# A nanobody against an Actinomycetota polyketide cyclase family protein

The surface covered by the binder was a helical stretch, mixing hydrophobic side chains with arginines, together with the loop leading into it and a second loop nearby. It belongs to a protein of the polyketide cyclase / dehydrase and lipid transport family from Actinomycetota, and the sequence shown may be a single domain. All structures and binding outcomes here came from computation, not from experiment.

Target: MDRFTEQRRADAPIEDCWDVLVSPDDAPRWAPFVSRASASGDPGVSRRLTVTGSLLGMTMDVEQTVDVWDAPTAYGWRMASPFPVRLRVELVEVDPATTDVEATLEVALDRLPVGRRIAGATIRRQIARSADNLVALVEGRTP

Starting nanobody (VHH): DVQLVESGGGLVQPGGSLRLSCAASESISSLPAVAWYRQGPGEQRELVAVIFSDGSTTYADSVKGRFTISRDNAKNMVYLLMSNLRPEDTAVYYCNRDEDAPWGQGTQVTVSS

Folding the sequences together gives this model.
Amino acid sequence: MDRFTEQRRADAPIEDCWDVLVSPDDAPRWAPFVSRASASGDPGVSRRLTVTGSLLGMTMDVEQTVDVWDAPTAYGWRMASPFPVRLRVELVEVDPATTDVEATLEVALDRLPVGRRIAGATIRRQIARSADNLVALVEGRTP
Amino acid sequence: DVQLVESGGGLVQPGGSLRLSCAASESISSLPAVAWYRQGPGEQRELVAVIFSDGSTTYADSVKGRFTISRDNAKNMVYLLMSNLRPEDTAVYYCNRDEDAPWGQGTQVTVSS
Repeated sequence: MDRFTEQRRADAPIEDCWDVLVSPDDAPRWAPFVSRASASGDPGVSRRLTVTGSLLGMTMDVEQTVDVWDAPTAYGWRMASPFPVRLRVELVEVDPATTDVEATLEVALDRLPVGRRIAGATIRRQIARSADNLVALVEGRTP
Repeated sequence: DVQLVESGGGLVQPGGSLRLSCAASESISSLPAVAWYRQGPGEQRELVAVIFSDGSTTYADSVKGRFTISRDNAKNMVYLLMSNLRPEDTAVYYCNRDEDAPWGQGTQVTVSS
């Protein structure tokens, strides 16, 4: 698994960051590769996410399973198909109006239908854009 | 196996433009991605731009906003339009479908006044 980490500081309360982060309806607003997301099951670990999106030139429907839910500080999910991916996001309150965000994505690059450098460069850009857009959204700006 | 041949390099002044061509021996519509790379003097080969089969693209930060990758499936061509060229863009440019495939000879781009 190859790892990609992004760090940002958001001028927003941790609860506002959390609410956007875990809302499937908000995912297309900040994650450029996601066009649609929905959830089934209660909030928390084992919640299933159904996501439609595009990655590496492929449009696909995937299922992700929430495996980290420590509100409001840590959220994560994993998927196994079509290839292994795991996301973990940690939120740290700096003060009541400021939150540090750390997003870590793990991807099995050798399982992808493109070369590792092509995949890695594309994924790094996607997580960086997602982090920028998430911050903009929680700060009340249009991403 | 698909062979990719680079052309269109040359000497250009700073601020100038140049279009590189990548000619494929077979249909490029079946390739998931085609990318341009470059290698400057004494440097490692770096990824510059990618175009995927659905037309989506990815650019290195150093060229974003100045370079445009495009493809013409009917002609089996991939292009790199380079605008607002700088001396640091001087490199041998290569196109390839991934870094594990055989590399071509590349095409030299030199940006100098």

Residues are numbered sequentially along each chain, not by an antibody scheme. On the target, the helical stretch included Arg117, Ile118, Ala121, Thr122 and Arg125. The preceding loop held Pro113, Val114 and Gly115, and the second loop held Leu56 and Gly57. Each trial made one or two substitutions in the parent sequence, meaning the best design up to that point.

## Position 52 and the flanking loops

Trial 1 made F52L in CDR2, where the binder's Phe52 lay against target Leu56, Gly57, Ile118 and Thr122. Predicted binding was essentially unchanged, and the parent sequence was kept. Leu52 reached only target Leu56, and the contacts from binder Ala33 to target Ile118 and from binder Tyr59 to target Arg125 disappeared. Meanwhile binder Leu47 met target Arg117, binder Thr58 met target Ala121, and binder Thr57 formed a backbone hydrogen bond to target Arg125. This rearrangement may have compensated for the smaller hydrophobic side chain.

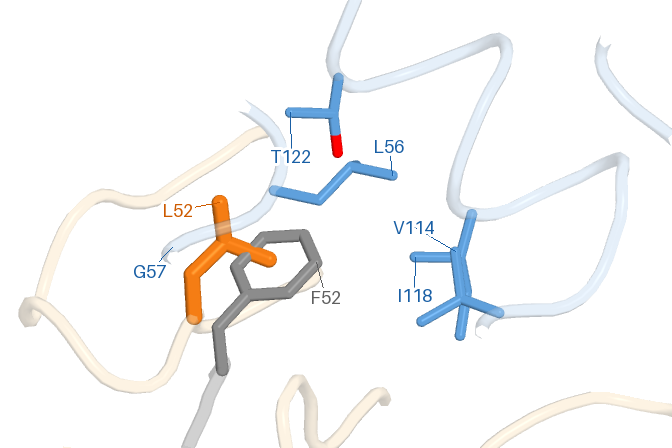
F52L beside target Leu56, Gly57, Val114, Ile118 and Thr122, with the old side chain in gray, the new one in orange and target residues in blue. Each close-up shows one of several predicted models, with close polar atoms joined by dashes; the discussion ignores those that don't recur across predictions.

Trial 2 combined P32L+E99Q. The binder's Pro32, in CDR1, only grazed target Pro113 and Val114, while its Glu99, in CDR3, rested on target Arg117 and hydrogen-bonded to the backbone of Arg116 and Arg117. The variant ranked far lower and could not be placed on the target with confidence. Glutamine removes a negative charge beside two arginines, and leucine adds bulk and backbone freedom to CDR1. Either could have been responsible.

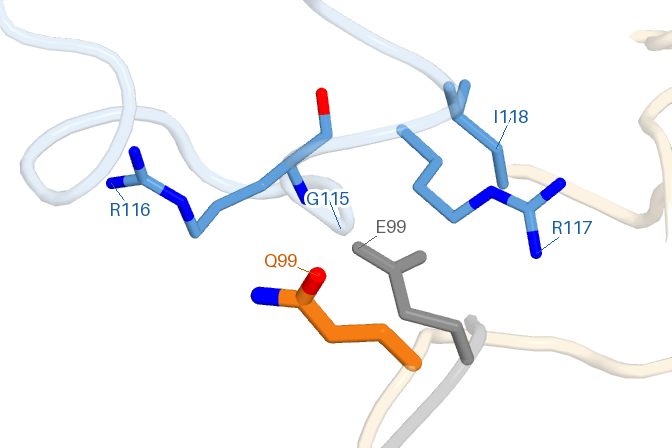
E99Q overlaid on the parent's pose, near target Gly115, Arg116, Arg117 and Ile118.

## The surface facing target Ile118

In trial 3, A35L replaced a binder alanine that packed against target Ile118, as did binder Ala33, Leu47, Val50 and Phe52. The result was a much poorer predicted binder, with no reliable pose. Leucine probably took up space that the target's isoleucine needed.

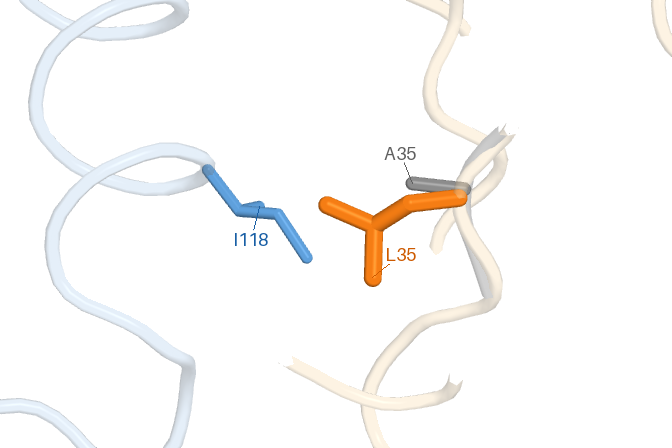
A35L overlaid on the parent's pose, with target Ile118.

Trial 4 put a shorter, branched side chain at the same Ile118 contact with A35V. It too scored far below the parent sequence and gave no dependable complex. Both substitutions preserved hydrophobicity, so size was the likely problem: the site seemed to have room for little more than a methyl group.

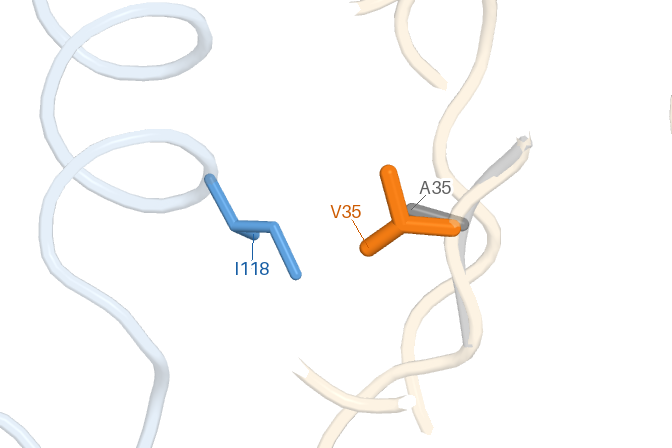
A35V overlaid on the parent's pose, with target Ile118.

## CDR2 and CDR1 between the helix and target Gly57

Trial 5, F52Q, returned to the binder ring that spanned the target's Leu56 loop and helix. Predicted binding was sharply reduced, and the binder's placement became uncertain. Since leucine had been tolerated, polarity seemed a better explanation than loss of the ring. An amide is costly to bury among nonpolar groups unless it finds hydrogen-bonding partners.

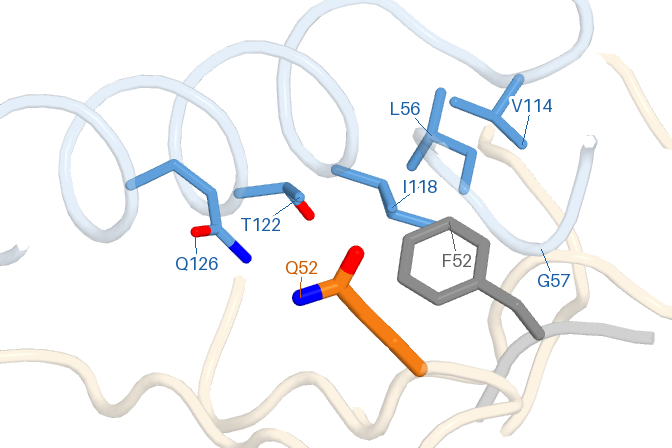
F52Q with target Leu56, Gly57, Val114, Ile118, Thr122 and Gln126.

Trial 6 introduced D54Y in CDR2, where the binder's Asp54 sat against target Gly57. This design ranked far lower, without a trustworthy pose. A contact with glycine is a close approach to the target's backbone, which may leave no space for a ring. Aspartate also often stabilizes tight turns, so the shape of CDR2 could have suffered.

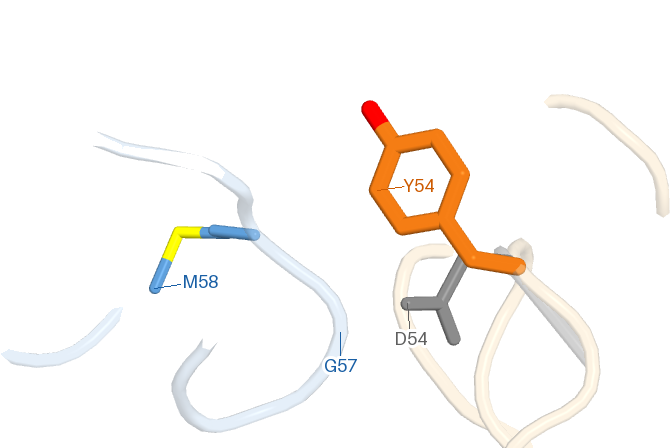
D54Y next to target Gly57 and Met58.

Trial 7 paired A33L+Y59S. The binder's Ala33 touched target Ile118, and its Tyr59 made a backbone hydrogen bond to target Arg125. The pair scored far below the parent sequence, and no convincing complex emerged. Leucine might have crowded Ile118, as suspected at position 35. Serine can still make a backbone bond, but losing the tyrosine ring might have loosened the strand that presented it. The two effects could not be separated.

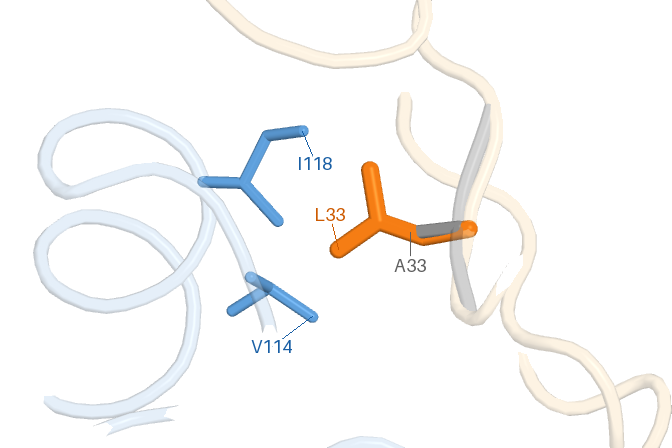
A33L overlaid on the parent's pose, near target Val114 and Ile118.

## CDR2 along target Thr122 and Arg125

Trial 8 made P32T+T58D, changing the binder proline at the edge of target Pro113 and Val114 and the CDR2 threonine that lay against target Arg125. Predicted binding was improved, and this variant became the parent sequence. Binder Thr32 packed on target Val114. Binder Asp58 contacted target Thr122 and Arg125, hydrogen-bonding to the first and forming a salt bridge with the second. A short acidic side chain suits a place where a hydroxyl and a positive charge lie together, although this trial could not assign the gain to either substitution. The improvement came despite binder Lys64 now lying near the like-charged target Arg129.

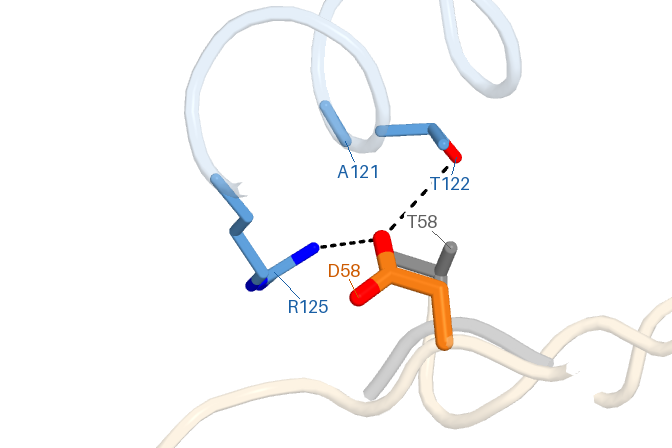
T58D with target Ala121, Thr122 and Arg125.

Trial 9 tested F52G+S53Y, altering the binder's Phe52, still in contact with both the Leu56 loop and the helix, and its Ser53, which just brushed target Gly57. This was a much poorer predicted binder, and its position on the target was unresolved. Glycine presumably left a hollow that a ring on the next residue could not fill. That tyrosine may also have crowded the target's loop.

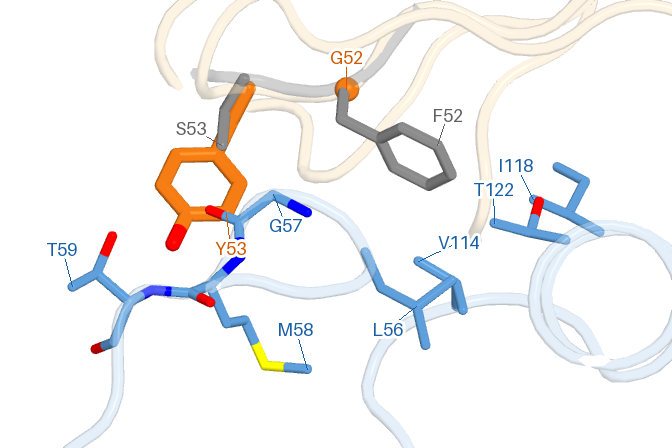
F52G+S53Y overlaid on the parent's pose, with target Leu56, Gly57, Met58, Thr59, Val114, Ile118 and Thr122.

Trial 10 made D58L, replacing the binder aspartate that bonded to target Thr122 and Arg125. The design fell far below the parent sequence and had no credible pose. Leucine is close to aspartate in shape but can form neither a side-chain hydrogen bond nor a salt bridge. The original threonine had supported binding in the model, so the position appeared to need polarity, with charge a possible further benefit.

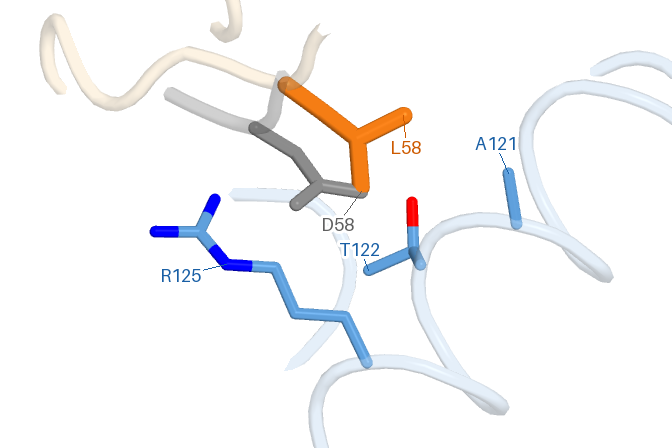
D58L with target Ala121, Thr122 and Arg125.

## The CDR2 turn and neighboring contacts

In trial 11, S53T+D54V changed both binder residues facing target Gly57, the serine touching it lightly and the aspartate packing against it. Predicted binding was greatly reduced, with no well-defined complex. Both new residues branch close to the backbone, which tight turns often accommodate poorly. The result was consistent with D54Y in suggesting a need for Asp54, though Thr53 may have contributed.

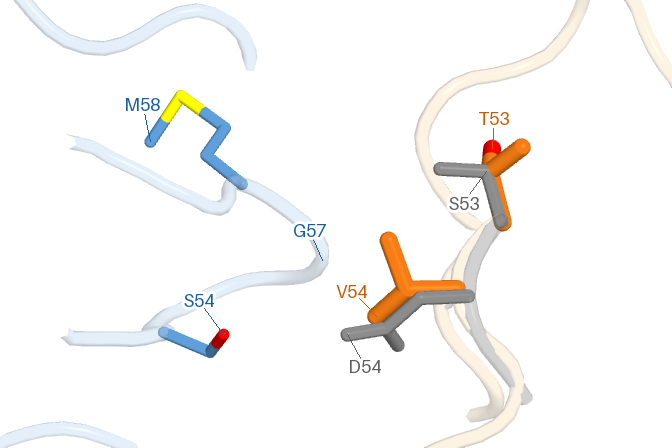
S53T+D54V overlaid on the parent's pose, near target Ser54, Gly57 and Met58.

Trial 12 combined V50Y+E99Q. The binder's Val50 packed on target Ile118, while its Glu99 lay against target Gly115 and Arg117 and bonded to the backbone of Arg116 and Arg117. The variant ranked far lower and was not confidently docked. Both designs containing Gln99 had now fared badly, but each carried a second substitution, and here a tyrosine crowding Ile118 could have been enough.

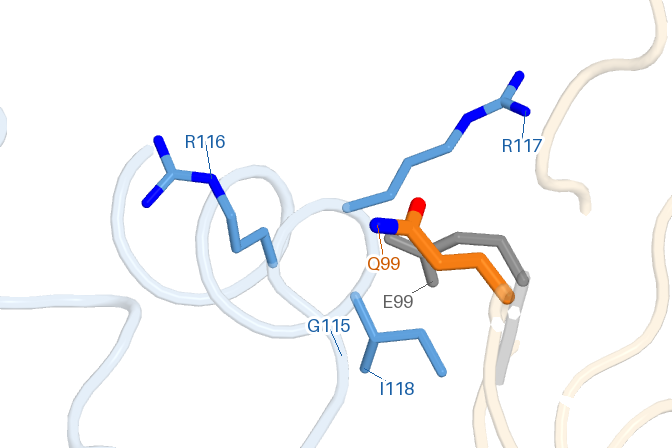
E99Q overlaid on the parent's pose, with target Gly115, Arg116, Arg117 and Ile118.

Trial 13 made T32P+S53D, at the binder threonine that packed on target Val114 and the serine bordering target Gly57. It scored far below the parent sequence, leaving no pose to rely on. Proline had been compatible with the starting complex, so suspicion fell more on Asp53. A second negative charge next to binder Asp54, close to target backbone carbonyls, could have been unfavorable.

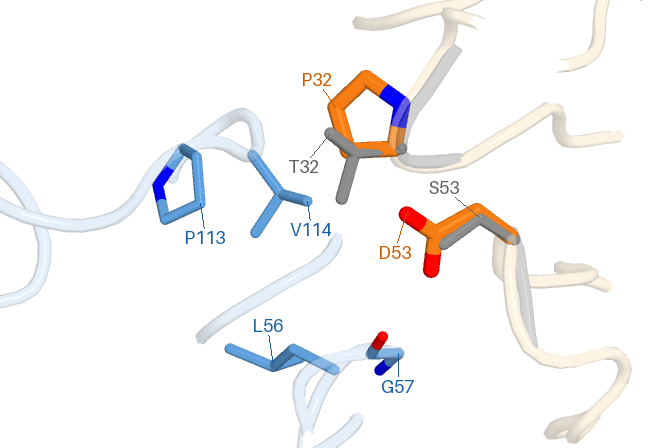
T32P+S53D overlaid on the parent's pose, with target Leu56, Gly57, Pro113 and Val114.

Trial 14 changed that same lightly touching binder serine alone, with S53N. Predicted binding stayed about level, and Ser53 was retained. Asn53 made the same marginal contact with target Gly57. Asparagine resembles aspartate without the charge, which supported the idea that charge had been the difficulty in the previous trial.

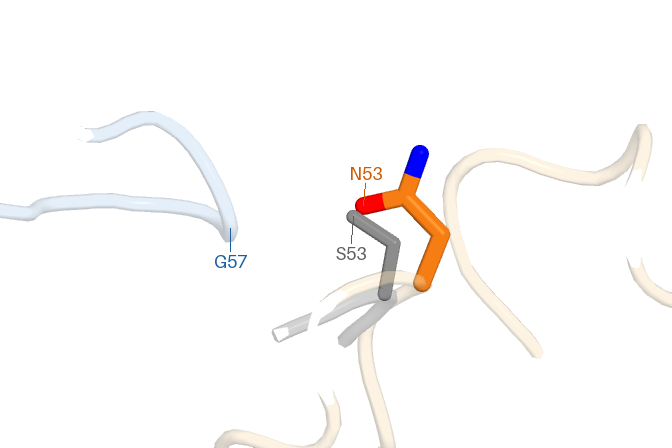
S53N beside target Gly57.

Trial 15 joined F52E+D58T, replacing the binder ring over target Leu56, Gly57, Ile118 and Thr122 and the aspartate paired with target Thr122 and Arg125. The outcome was a far poorer predicted binder whose pose was uncertain. Thr58 gave up the salt bridge but had been workable at the start. A carboxylate on the hydrophobic patch therefore seemed the larger problem, in line with F52Q, although it was not tested alone.

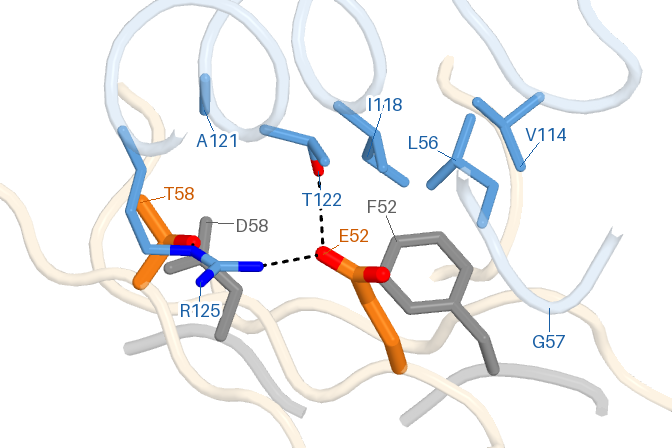
F52E+D58T with target Leu56, Gly57, Val114, Ile118, Ala121, Thr122 and Arg125.

## Around target Pro113 and Val114

Trial 16 made F52Y+R97K. The binder's Phe52 held its usual contacts with target Leu56, Gly57, Ile118 and Thr122, and its Arg97, in CDR3, scarcely reached Ile118. The variant ranked higher, and both substitutions were carried forward. Tyr52 kept the phenylalanine's contacts, extended to target Val114 and hydrogen-bonded to target Thr122. Binder Asp58 also gained a bond to the Thr122 backbone, while Lys97 remained peripheral. Tyrosine plausibly helped by preserving the nonpolar ring while adding a polar group that had a partner, but a contribution from lysine could not be excluded.

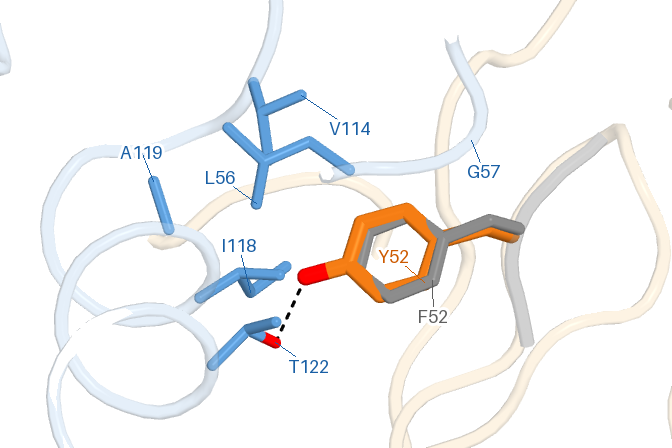
F52Y with target Leu56, Gly57, Val114, Ile118, Ala119 and Thr122.

Trial 17 applied T32P alone, exchanging the binder threonine on target Val114 for the original proline. This was a better predicted binder and became the parent sequence. Pro32 packed on target Pro113, and the bond from binder Asp58 to the target's Thr122 backbone was lost. Proline may have steadied CDR1 while offering a nonpolar contact. The result also suggested that T58D drove the gain in trial 8 and S53D the loss in trial 13, although those trials had different residues at positions 52 and 97.

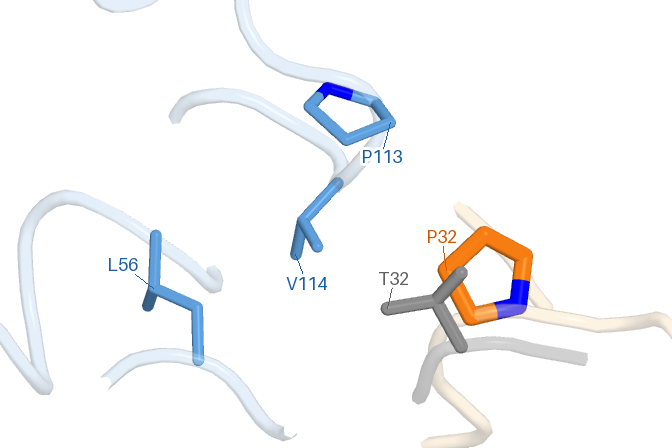
T32P with target Leu56, Pro113 and Val114.

## The assembled interface

The best design overall carried F52Y+T58D+R97K and ranked far above the starting nanobody.

Final sequence: DVQLVESGGGLVQPGGSLRLSCAASESISSLPAVAWYRQGPGEQRELVAVIYSDGSTDYADSVKGRFTISRDNAKNMVYLLMSNLRPEDTAVYYCNKDEDAPWGQGTQVTVSS

Its interface was predicted with confidence. Alongside the Tyr52 and Asp58 contacts, it showed salt bridges from binder Asp61 to target Arg125 and from binder Glu99 to target Arg117.

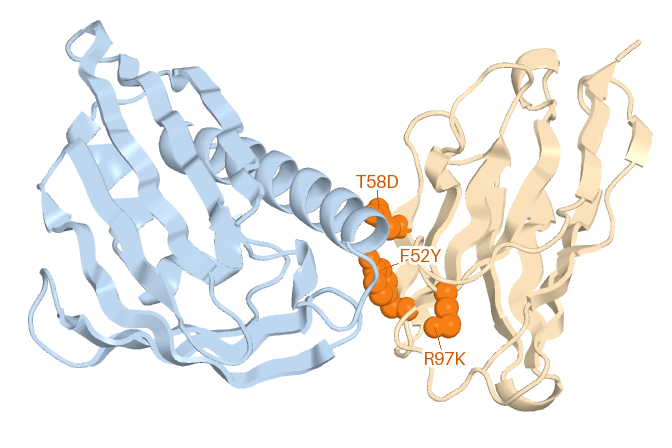
The final complex, with the target in pale blue, the binder in pale orange and the side chains that differ from the start as orange spheres.

## What the predictions favor

The predictions favored a close-fitting hydrophobic seat for target Ile118, formed by binder Ala35, Leu47, Val50 and Tyr52. Position 35 needed to stay small, and enlarging position 33 or 50 was also unpromising, though tried only in pairs. Position 52 called for a sizeable, largely nonpolar side chain. Leucine and phenylalanine served, tyrosine added a hydrogen bond to target Thr122, and designs with glutamine, glutamate or glycine ranked far lower.

Around that center, the modelled interface matched the target's arginines with acidic binder residues: Asp58 and Asp61 at Arg125, and Glu99 at Arg117. Position 58 had the most direct support and should stay polar, preferably as aspartate. Binder Tyr59 added a backbone bond to target Arg125.

At the edges, the predictions favored binder Pro32 against target Pro113, and Asp54 with serine or asparagine at position 53 against target Gly57. They argued against bulk in that turn and, less directly, against branching or an extra negative charge there.